Researcher: The target is 7,8-dihydroneopterin aldolase from the Bacteroidota/Chlorobiota group, and the binder is an antibody Fv.

Target sequence: MNKSTIRVLGAQVYAHHGVGAAEQELGGRYSFDLEIETDISEAATSDDLSDTVNYVNAYEIAHDVIVDTKRRLLESIVSQVADAILDQFPNALAVTIRLRKLRAPINGVLDAVEIEHKVSRKDG

Starting design: VH: EVQLVQSGAEVKKPGSSVKVSCKASGYNFRLGLIHWVRQAPGQGLEWIGEIIRYASKTNYNQKFKDRATLTVDKSTSTAYMELSSLRSEDTAVYYCARPESEYIPPWLMAIWGQGTLVTVSS VL: DIQMTQSPSSVSASVGDRVTITCKASQGIDILLAWYQQKPGKSPKLLIYAAGRLGSGVPSRFSDSGSGTDFTLTISSLQPEDFATYFCQQYYSDPLTFGGGTKVEIK

How does this design sit on the target?

Modeller: Every structure and outcome here is computed, and none is measured. Numbering runs sequentially along each chain.

In CDR-H3, VH P105, P106 and W107 gather around target H16, while VH E102 makes a backbone hydrogen bond to it and VH Y103 rests on target Y14. VH L33 and I52 lie against target D68, in a helix. On another helix, VL D30 and L32 cover target A21, and target E25 has a salt bridge with VL R53 and a hydrogen bond with VL Y91. VL Y91 and Y92 also make backbone hydrogen bonds to target K70.

Researcher: What does VH L33->T do in CDR-H1?

Modeller: Predicted affinity is lower. Leucine lies against target D68 and makes a backbone hydrogen bond to it, whereas the threonine variant has no reliable placement. The shorter, more polar side chain may fill that space less well.

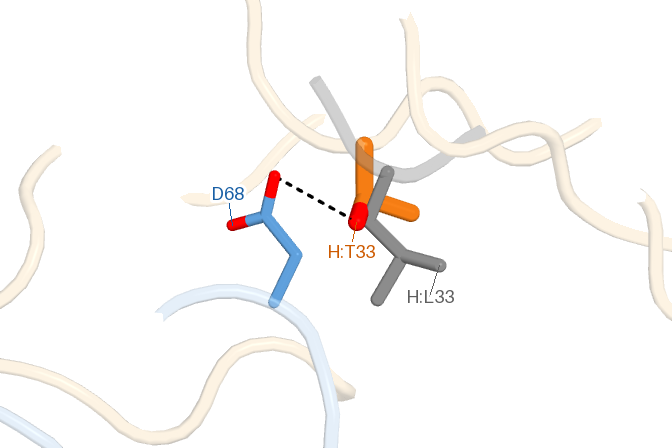
VH L33->T near target D68, with the old side chain gray, the new one orange and target residues blue. Only one of the repeated predictions is pictured each time, with dashes for its possible hydrogen bonds; the description keeps to bonds found in a majority of the models.

Researcher: What about VH Y103->R in CDR-H3, with VL I31->L in CDR-L1 and VL Y92->N in CDR-L3?

Modeller: Together they give much lower predicted affinity. Originally, VH Y103 rests on target Y14, VL I31 grazes target A21 and VL Y92 hydrogen-bonds to target K70. The variant's contacts are uncertain. Losing the aromatic pairing could matter, but the mutations cannot be judged separately.

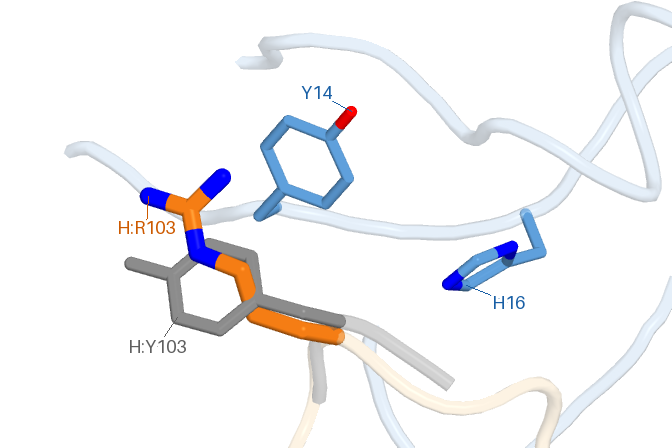
VH Y103->R with target Y14 and H16.

Researcher: And VL D30->M, in CDR-L1?

Modeller: Predicted affinity is far lower than for the starting design. Aspartate sits against target A21, and with methionine no dependable binding arrangement emerges. A hydrophobic side chain might seem a natural partner for alanine, but a short, polar one may suit this loop better.

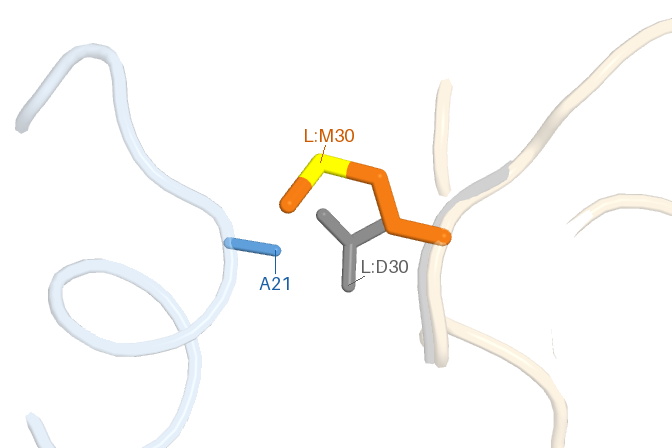
VL D30->M near target A21, with the variant laid onto the earlier design's pose.

Researcher: Suppose VH R53->N in CDR-H2 comes with VH W107->Y in CDR-H3 and VL L32->Y in CDR-L1.

Modeller: That variant has much lower predicted affinity. Beforehand, VH W107 lies against target H16 and K70, VL L32 meets target A21, and VH R53 has no consistent partner. The new complex cannot be placed with confidence. A smaller ring at VH 107 or crowding at VL 32 might contribute, though neither is isolated.

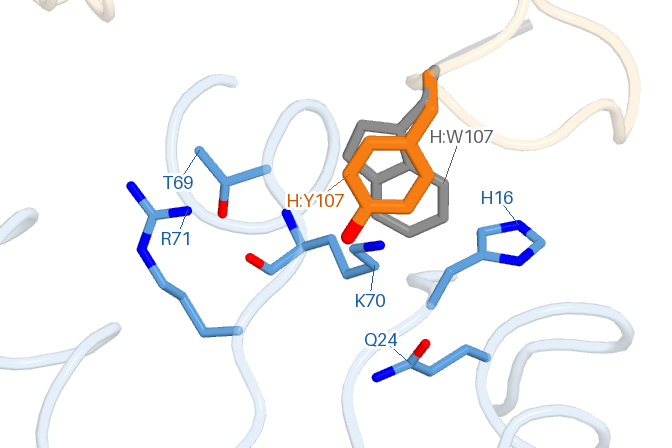
VH W107->Y laid onto the earlier design's pose, among target H16, Q24, T69, K70 and R71.

Researcher: How does VH K57->G fare in CDR-H2?

Modeller: Predicted affinity is higher, and this variant becomes the current lead. Lysine only brushes target Q80 and D83, and glycine keeps a faint contact with Q80. Elsewhere, VH R30 gains a salt bridge with target D64. Removing a long side chain, or freeing the backbone, may let the neighboring loops settle against this acidic helix.

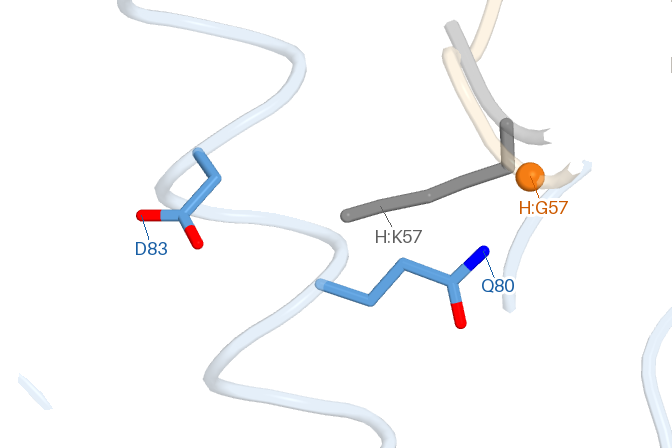
VH K57->G with target Q80 and D83.

Researcher: On that background, what happens with VH G32->E in CDR-H1?

Modeller: It leaves predicted affinity far lower. Glycine just reaches target D68, and the glutamate variant has no well-defined position. Added bulk and a negative charge probably both sit badly near target D64 and D68.

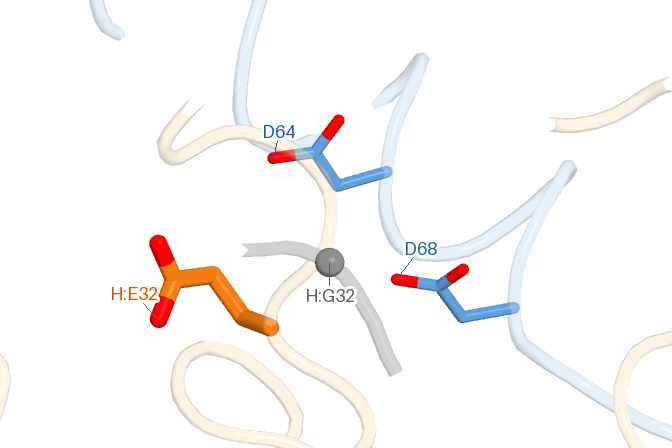
VH G32->E with target D64 and D68.

Researcher: What does VL D30->Y give?

Modeller: Much lower predicted affinity than the current lead. Aspartate's contact with target A21 gives way to an uncertain arrangement. Tyrosine and methionine are both larger and uncharged, so either size or loss of charge could be responsible.

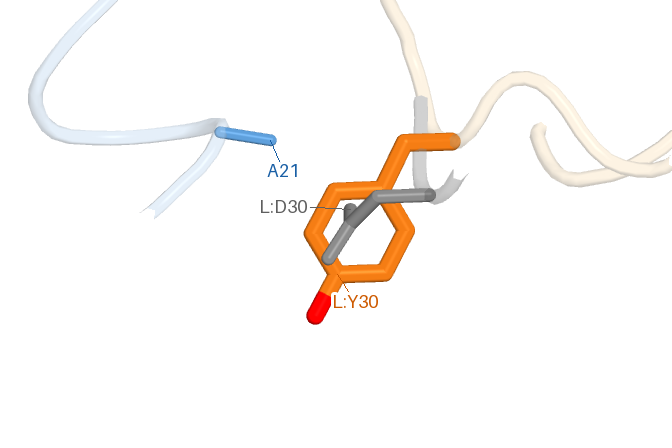
VL D30->Y beside target A21.

Researcher: And VL R53->N in CDR-L2?

Modeller: Predicted affinity is essentially unchanged, and the current lead keeps its arginine. That side chain forms a salt bridge with target E25, which asparagine hardly reaches. The bridge seems to add little overall, perhaps because pairing charges costs them some of their contact with water.

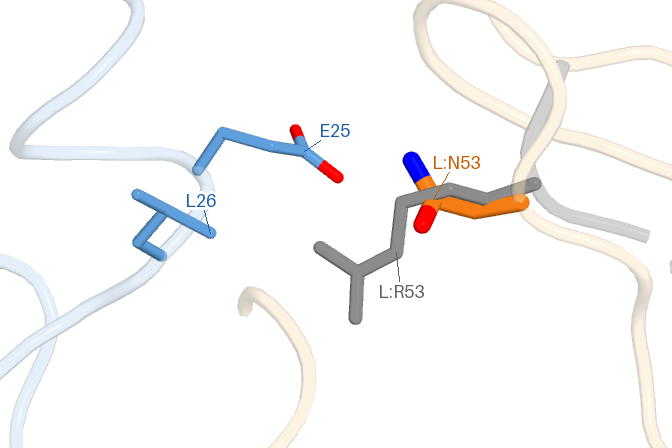
VL R53->N with target E25 and L26.

Researcher: Back in CDR-H1, what about VH L33->H?

Modeller: With histidine, predicted affinity is far lower. Leucine rests against target D68 in the current lead, while the variant's contacts cannot be assigned reliably. A rigid, polar ring may be a poor fit for the space leucine occupies.

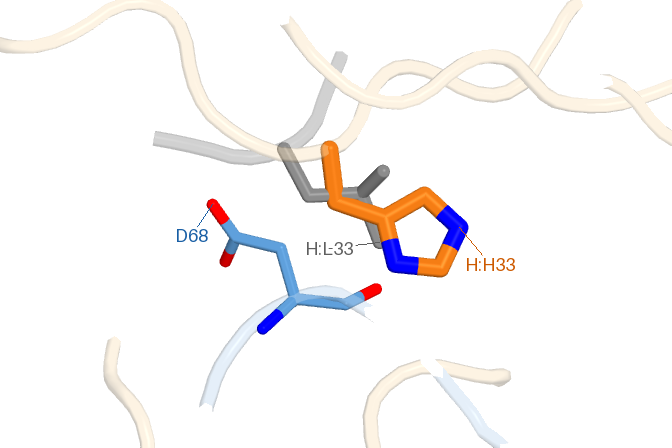
VH L33->H beside target D68.

Researcher: How about combining VH G57->P, VH E102->G and VL D30->P?

Modeller: Predicted affinity comes out much lower. In the current lead, VH G57 skims target Q80, VH E102 has its backbone hydrogen bond to target H16, and VL D30 meets target A21. The variant has no trustworthy placement. Proline restricts a backbone and glycine loosens it, so any of these loops could change shape.

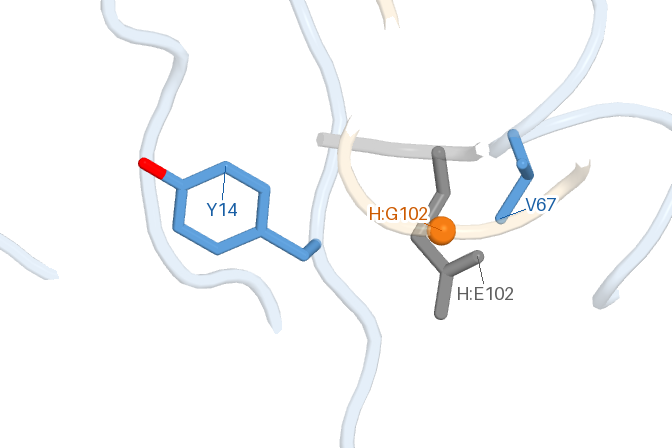
VH E102->G with target Y14 and V67.

Researcher: What is the effect of VH L33->R?

Modeller: Far lower predicted affinity. Leucine's contact with target D68 has no clear replacement, because the binding geometry becomes uncertain. Arginine could in principle pair with that aspartate, but threonine, histidine and arginine all fall short here, suggesting that leucine's shape and hydrophobicity matter.

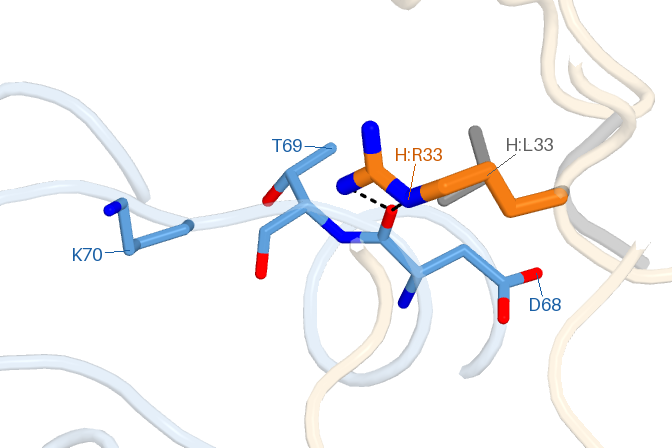
VH L33->R with target D68, T69 and K70.

Researcher: Consider VH S56->T in CDR-H2, VH I104->L in CDR-H3 and VL P95->T in CDR-L3.

Modeller: This combination has higher predicted affinity, so all three join VH K57->G in the current lead. Where serine only grazes target D87, VH T56 makes a backbone hydrogen bond to target Q80 and rests on target A84, plausibly helped by its extra methyl group. VH R53 also comes against target D64.

Meanwhile, VH 104 goes from a backbone hydrogen bond with target H16 to a light touch, and VL 95 has no stable contact before or after. The contact gains lie in CDR-H2, but no single mutation can take the credit.

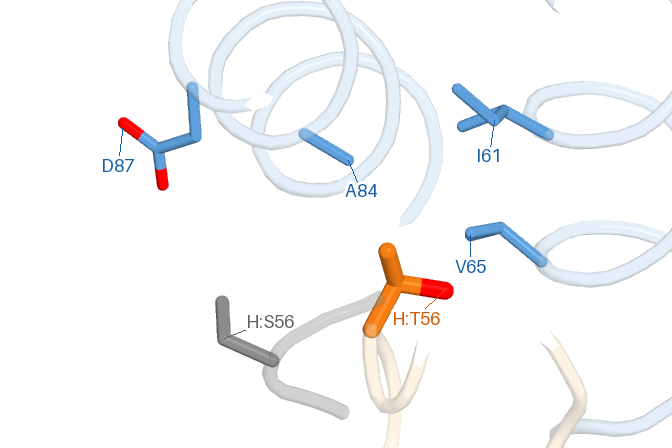
VH S56->T with target I61, V65, A84 and D87.

Researcher: What comes of VH E102->M, VH W107->N and VL D30->Y together?

Modeller: Predicted affinity is much lower. VH M102 trades the backbone hydrogen bond to target H16 for packing against target V13, Y14 and V67. VH N107 hydrogen-bonds to target K70, whereas tryptophan covers target H16, Q24 and K70. VL Y30 reaches target A22 as well as A21.

Elsewhere, VH I52 leaves target D64 and V65 and meets T69, VH R53 loses target E60, and VL L32 gains target E25. The new contacts apparently do not make up for those lost. VL D30->Y is already unfavorable alone on an earlier lead, but its share here is unknown.

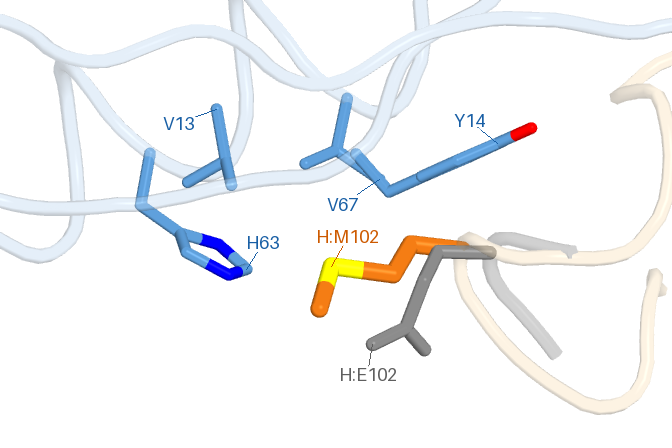
VH E102->M with target V13, Y14, H63 and V67.

Researcher: And VH P99->R in CDR-H3?

Modeller: Predicted affinity is far higher, making this the current lead. Proline has no lasting contact with the target, while arginine forms a salt bridge with target D68 and a hydrogen bond to the backbone of target V67. VH L104 also gains a backbone hydrogen bond to target H16. Arginine's reach and positive charge appear well suited to this acidic site, and removing proline may help the loop adjust.

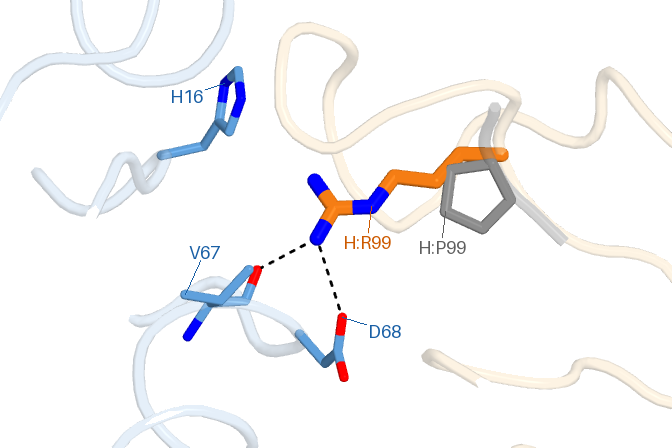
VH P99->R with target H16, V67 and D68.

Researcher: What does VL I31->H do in CDR-L1?

Modeller: It gives lower predicted affinity, so the current lead stands. Isoleucine has no regular partner in that design. Histidine lies against target A21 and E25, but the salt bridge between VL R53 and target E25 disappears. Since VL R53->N loses that bridge with little effect, the contacts do not fully explain the result.

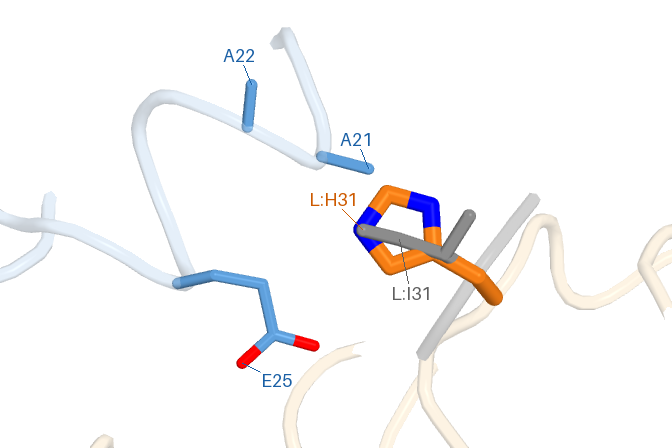
VL I31->H with target A21, A22 and E25.

Researcher: Which design comes out best overall?

Modeller: The one carrying VH S56->T, K57->G, P99->R and I104->L, plus VL P95->T. Its predicted affinity is far higher than the starting design's, and its interface is modelled with confidence.

Final design: VH: EVQLVQSGAEVKKPGSSVKVSCKASGYNFRLGLIHWVRQAPGQGLEWIGEIIRYATGTNYNQKFKDRATLTVDKSTSTAYMELSSLRSEDTAVYYCARRESEYLPPWLMAIWGQGTLVTVSS VL: DIQMTQSPSSVSASVGDRVTITCKASQGIDILLAWYQQKPGKSPKLLIYAAGRLGSGVPSRFSDSGSGTDFTLTISSLQPEDFATYFCQQYYSDTLTFGGGTKVEIK

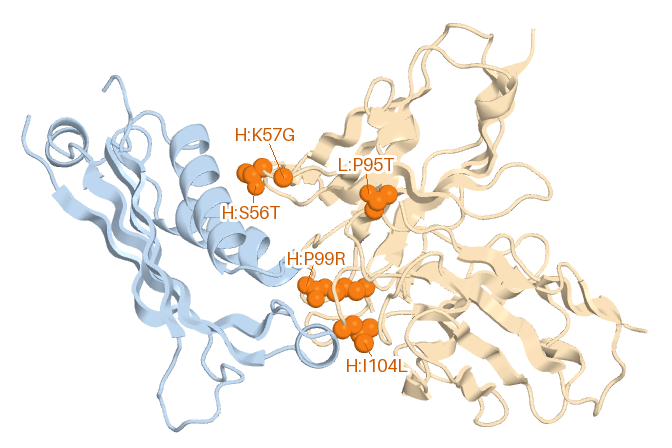
The whole final complex, with the target pale blue, the binder pale orange and side chains that differ from the start as orange spheres.

Researcher: So what does this target want from a binder?

Modeller: The predictions favor well-placed positive charge along the acidic helix: VH R99 at target D68, VH R53 at target D64, and VH R30 at both. Beside them, hydrophobic VH L33 and I52 provide packing, and VH Y54 hydrogen-bonds to target N57 and E60. Glycine is preferred over lysine at VH 57, while threonine at VH 56 has support only as part of a combination.

The favored CDR-H3 keeps backbone hydrogen bonds from VH E102 and L104 to target H16, with VH P105 and P106 against that histidine and aromatic VH Y103 and W107 on target Y14 and K70, respectively. VL D30 and L32 cover target A21, and VL Y91 links target E25 and K70. The charge at VL 53 appears dispensable.

The predictions argue against polar replacements for VH L33, glutamate at VH 32, large uncharged residues at VL 30 and histidine at VL 31. They favor charge only where it fits: near the same target D68, arginine gives far higher predicted affinity at VH 99 and far lower at VH 33.